The target was the ferric uptake regulation protein from Betaproteobacteria.

Target sequence: MRPAPMDARERDSRDPALSATGLRLTQPRLRILEIFRDSPVRHLSAEDVHRRALELGLDIGLPTVYRVLGQFEQARLLLRSQLEGLRAVYELNPGDHHDHLVCVRCGRVEEFADAQIEARQEAVARQRGFELQHHRLALFGLCADCARLPREGGPQD

Starting minibinder sequence: SSRIFDSFSDEQRRRIRAMLVSDLDEIRRRAGQMEGEERERFVGSPEYRREISLLRDVLDALRRR

All structures and binding effects described here were predicted by computation, not measured.

The first variant changed the binder's E to P at position 51. This fourth-helix glutamate had packed against the target's L25 and formed a salt bridge with its R31. Predicted binding moved sharply downward, and the starting design remained the template, the best design so far. No reliable complex emerged. Proline removes the charge and tends to disrupt helices, and either could have been responsible.

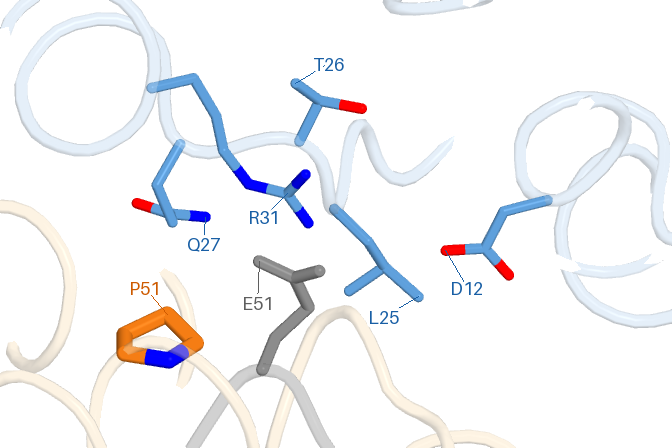
E to P at position 51, overlaid on the template's pose near target L25 and R31, with the old side chain gray, the new one orange and target residues blue. Only one of the repeated predictions is pictured each time, with dashes for its possible hydrogen bonds; a bond that most other predictions lack is treated as absent in the text.

The next variant combined S to H at position 7, Q to D at position 12 and L to Y at position 55. S7 had hydrogen-bonded to target G95, backbone to backbone. Q12 had bonded to the backbone of target R76 and N93 and rested on L77, while L55 had grazed target Q27 and L30. The modelled association deteriorated greatly, leaving no dependable pose. Aspartate cannot donate hydrogen bonds as glutamine does, a possible cause, though the replacements were not separated.

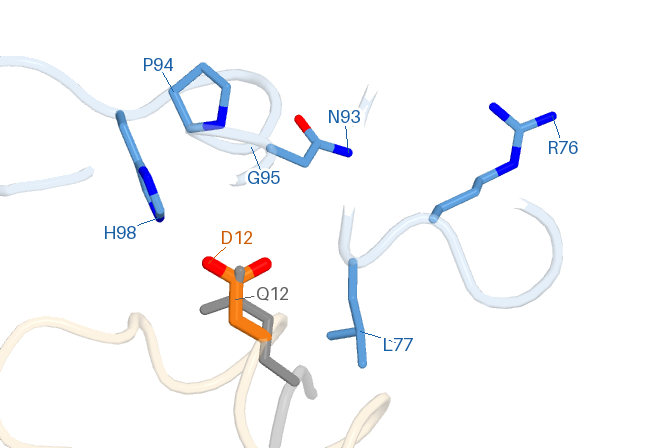
Q to D at position 12, near target R76, L77 and N93.

Another variant carried S to L at position 9, M to E at position 19 and L to M at position 20. M19 had lain against target R29, F72 and L77, whereas S9 and L20 had only brushed target G95 and L30, respectively. The prediction was a severe setback, with the binder's placement uncertain. Putting a charge against a largely hydrophobic patch makes E19 a plausible but unproven cause.

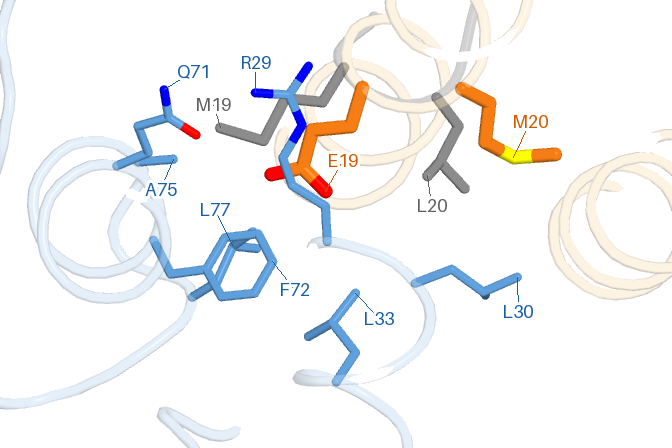
M to E at position 19 and L to M at position 20, overlaid on the template's pose near target R29, L30, F72 and L77.

Next came R to L at position 15, M to E at position 34 and Y to F at position 48. R15 had packed on target A75 and bonded to its backbone, close to the like-charged R76. M34 had skimmed target L23, and Y48 had no lasting contact. The model indicated a worse binder. The pose shifted: L15 and F48 only grazed target A75 and L25, respectively, and E34 held no contact. No single replacement could be blamed.

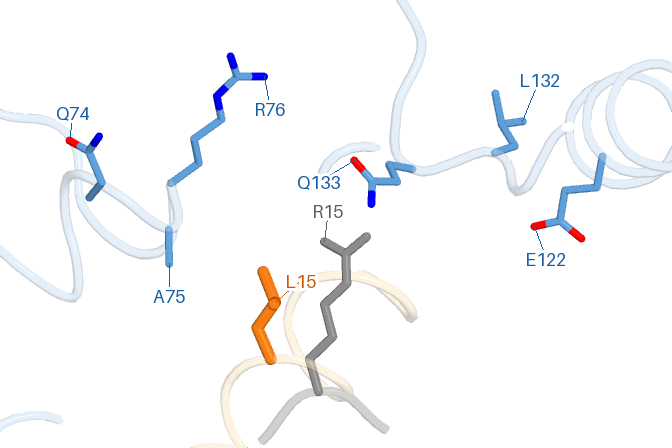
R to L at position 15, near target A75 and R76.

E to A at position 51 was then tried alone, at the glutamate that met target L25 and R31. The variant was predicted to bind far less avidly, and no credible pose was found. Since alanine suits helices, this suggested that losing the glutamate side chain was enough to explain the proline result too.

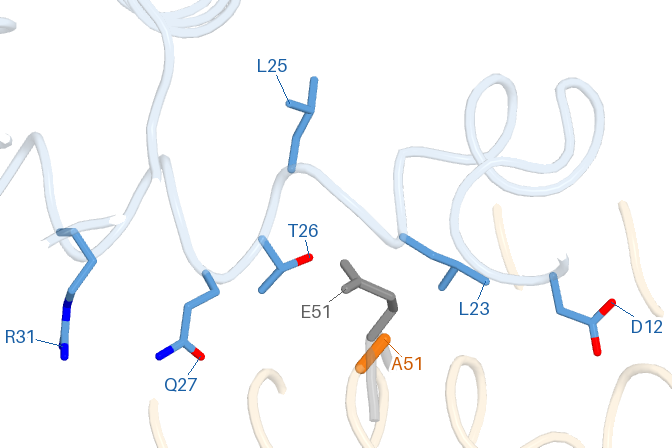
E to A at position 51, near target L25 and R31.

The following variant joined I to L at position 4, R to A at position 30 and R to E at position 50. I4 had touched target L33 and R37, R30 had touched target L23, and R50 had no steady partner. Predicted binding moved upward, and this variant became the template. In a shifted pose, L4 lay along target L30, L33, E34 and R37, while A30 and E50 made no lasting contact. Binder E47 reached target R24, and E51 traded packing on target L25 for L23 and R24. Leucine's broader fit may have helped, as might reduced positive charge near an arginine-rich surface.

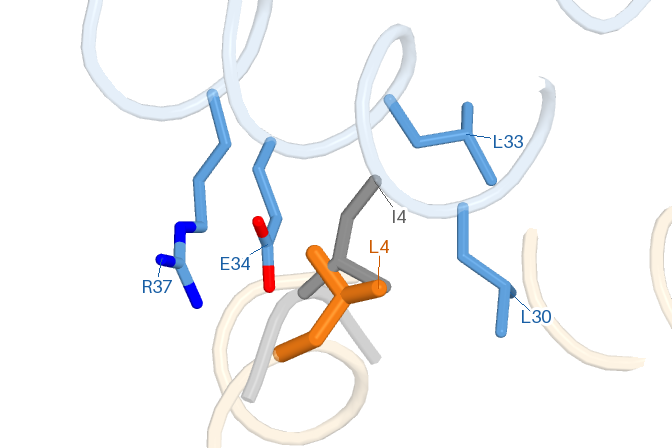
I to L at position 4, near target L30, L33, E34 and R37.

On this template, Q to E at position 12 accompanied L to W at position 20 and F to L at position 42. Q12 had bonded to the backbone of target N93, L20 had grazed target R29, and F42 had rested on target L23. The computed association deteriorated badly. W20 bonded to target T26 and packed on T26, R29, L30 and L33, but E12 lost the backbone bond and L42 moved to target L18. Those losses may have outweighed the tryptophan's added contacts.

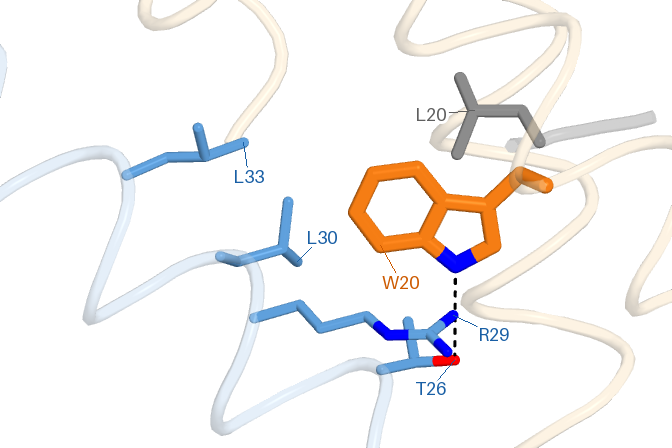
L to W at position 20, near target T26, R29, L30 and L33.

D to E at position 23 was next combined with F to Y at position 42 and E to L at position 51. D23 had formed a salt bridge with target R29, and F42 had met target L23. E51 had nestled against target L23, R24 and T26, bonding to the backbone and side chain of T26. The model suggested a major setback and gave no trustworthy pose. Leucine's side chain cannot make those bonds, which fitted the earlier results at position 51, although the other replacements may have contributed.

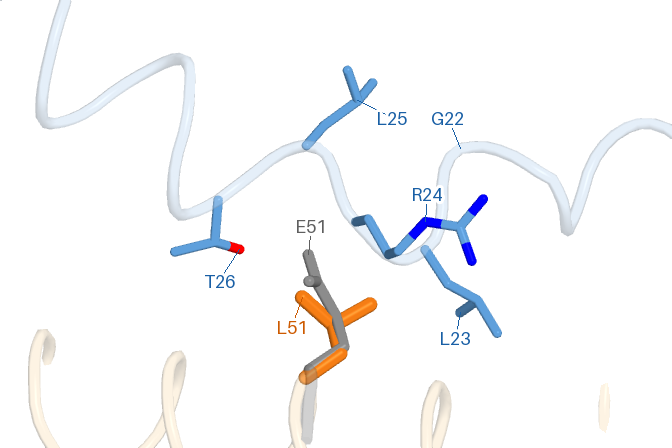
E to L at position 51, overlaid on the template's pose near target L23, R24 and T26.

A further variant paired E to Y at position 11 with L to F at position 20, both in the second helix. E11 had rested on target G95, and L20 had scarcely reached target R29. The result was a better predicted binder, which became the template. Y11 bonded to the backbone of target R76 and packed on N93 and G95, while F20 covered target T26, R29 and L30. Binder L54 also gained target L30, though M19 lost target L77. The rings probably filled underused space, but their individual shares were unknown.

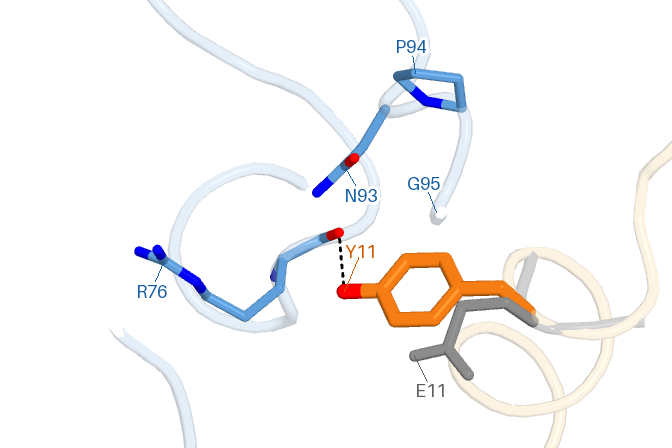
E to Y at position 11, near target R76, N93 and G95.

D to S at position 23 altered only the residue that formed a salt bridge with target R29. The variant was expected to bind more avidly and took over as the template. S23 hydrogen-bonded to the same arginine, and binder M19 lost contact with target A75. The contacts did not explain the gain, though a small neutral group may be cheaper to strip of water than a carboxylate.

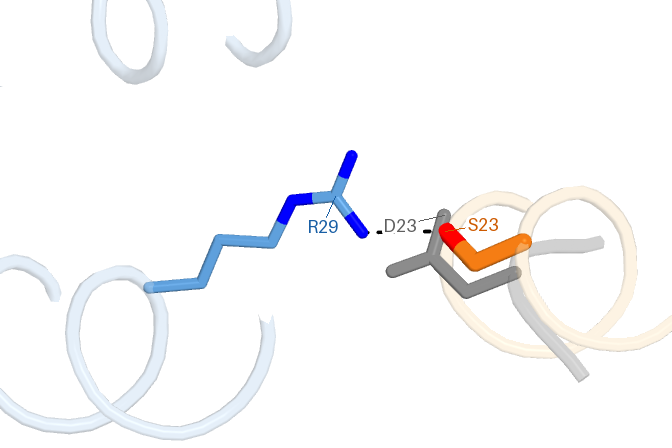
D to S at position 23, near target R29.

R to L at position 15 was then tested alone. R15 had bonded to the backbone of target A75 and packed on L77. Predicted binding showed no clear direction, so the template was kept. L15 packed on target R76 and L77, while binder Y11 lost its bonds to target R76 and N93. Nonpolar packing perhaps compensated, and the earlier decline involving L15 may have reflected its companion replacements or the different template.

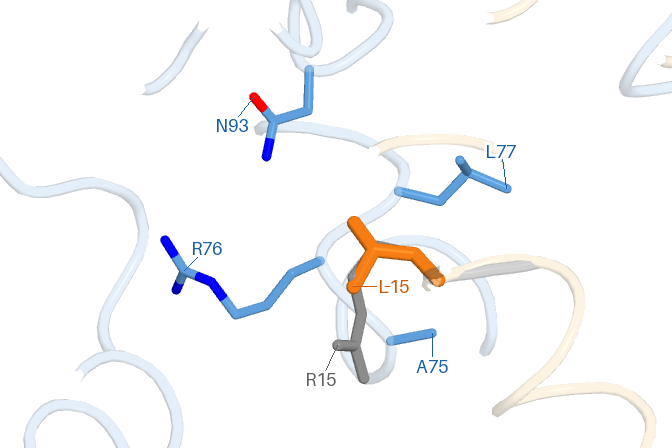
R to L at position 15, near target A75, R76 and L77.

The next variant brought together F to Y at position 20, I to N at position 27 and F to W at position 42. F20 had covered target T26, R29 and L30, I27 had touched target L23, and F42 had touched target T21 and L23. The modelled association deteriorated. Y20 bonded to the backbone of target T26 but lost L30, N27 only skimmed target L23, and W42 moved to target A20. Binder E51 also lost its bond to the backbone of target R24. Poorer hydrophobic cover of the target's leucines was a likely contributor.

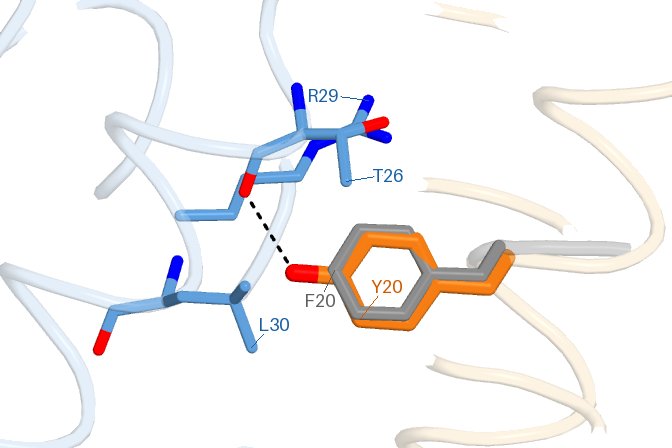
F to Y at position 20, near target T26, R29 and L30.

R to Y at position 15 was tried with F to L at position 42 and L to F at position 55. R15 had engaged target A75 and L77, F42 target T21 and L23, and L55 target T26. The prediction was a large setback. In an altered pose, Y15 met target R76 and bonded to H100, L42 merely brushed target L18, and F55 grazed target T26 and R29. Binder Y11 lost its hydrogen bonds. The loss of packing at positions 42 and 55 may have unseated the binder.

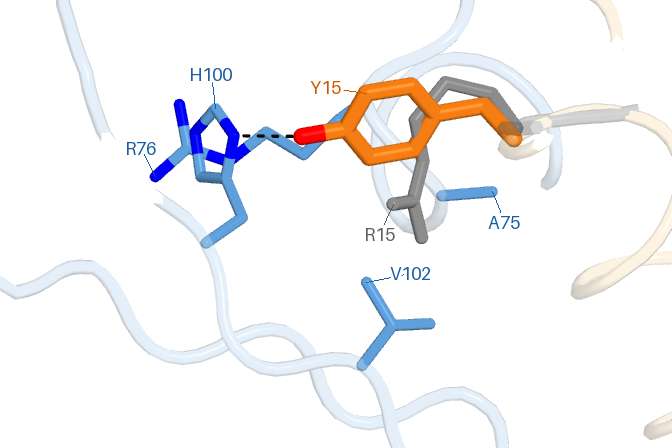
R to Y at position 15, near target A75, R76 and H100.

G to A at position 32 concerned a second-helix residue with no steady target contact. The change was computed to be roughly neutral and was not adopted. A32 also stayed clear of the target, which probably explained the result.

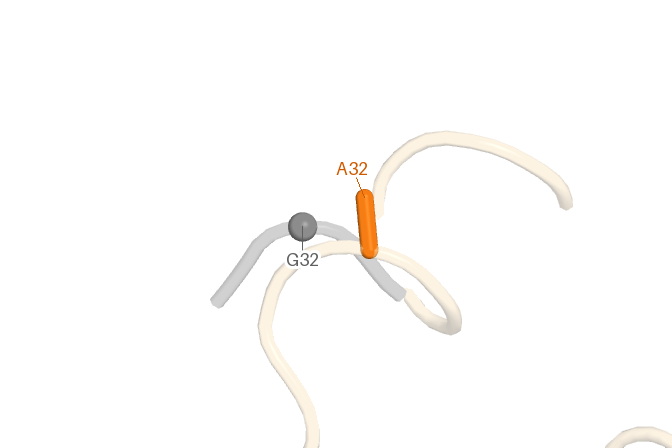
G to A at position 32, with no target residue near enough to draw.

A to R at position 30 restored the original residue where alanine had made no lasting contact. The variant was predicted to bind much as before, and the template stood. R30 bonded to the backbone of target A20 and packed on T21 without evident benefit. This hinted that the earlier gain had owed more to L4 or E50 than to A30.

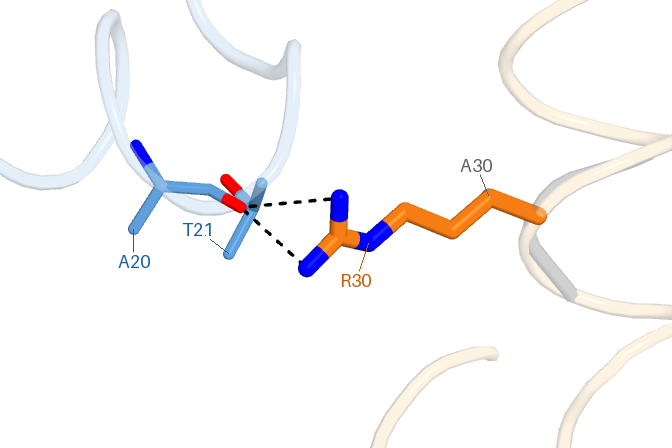
A to R at position 30, near target A20 and T21.

E to D at position 47 shortened a side chain that had packed on target R24. Predicted binding showed essentially no movement, and the replacement was not retained. D47 kept that packing and added a salt bridge to the same arginine. Such bridges may contribute little when water competes for both charges.

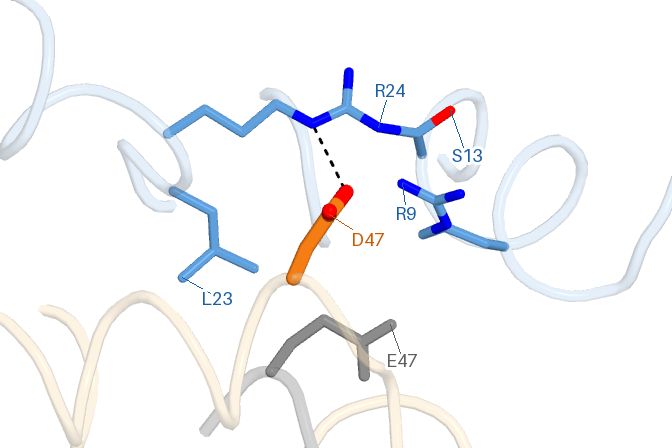
E to D at position 47, near target R24.

The best design therefore carried L4, Y11, F20, S23, A30 and E50. It had a confidently modelled interface and was predicted to bind far better than the starting design.

Final sequence: SSRLFDSFSDYQRRRIRAMFVSSLDEIRRAAGQMEGEERERFVGSPEYREEISLLRDVLDALRRR

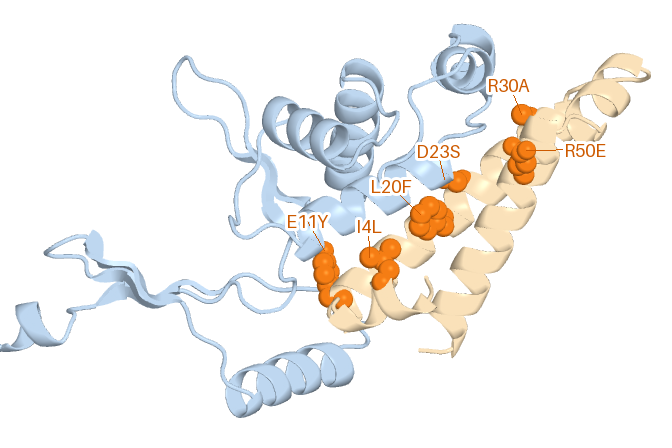
The final complex, with the target pale blue, the binder pale orange and the side chains that differ from the start shown as orange spheres.

The predictions most clearly favored glutamate at binder position 51, which in the final model hydrogen-bonded to the target backbone from R24 to T26 and to the T26 side chain. Proline, alanine and leucine there all accompanied the loss of a reliable pose. At position 23, serine was preferred to aspartate opposite target R29.

Evidence from combined replacements favored hydrophobic side chains elsewhere: binder F20 over target T26, R29 and L30, M19 against target F72, I27 and F42 on target L23, and L4 beside target E34 and R37. Near target R76 and N93, it favored the hydrogen-bond donors Y11 and Q12. Acidic residues at binder positions 12 and 19, and any departure from F42 or L55, appeared only in poorer variants and seemed best avoided. Positions 15, 30, 32 and 47 tolerated some change, and an extra hydrogen bond or salt bridge did not by itself ensure better predicted binding.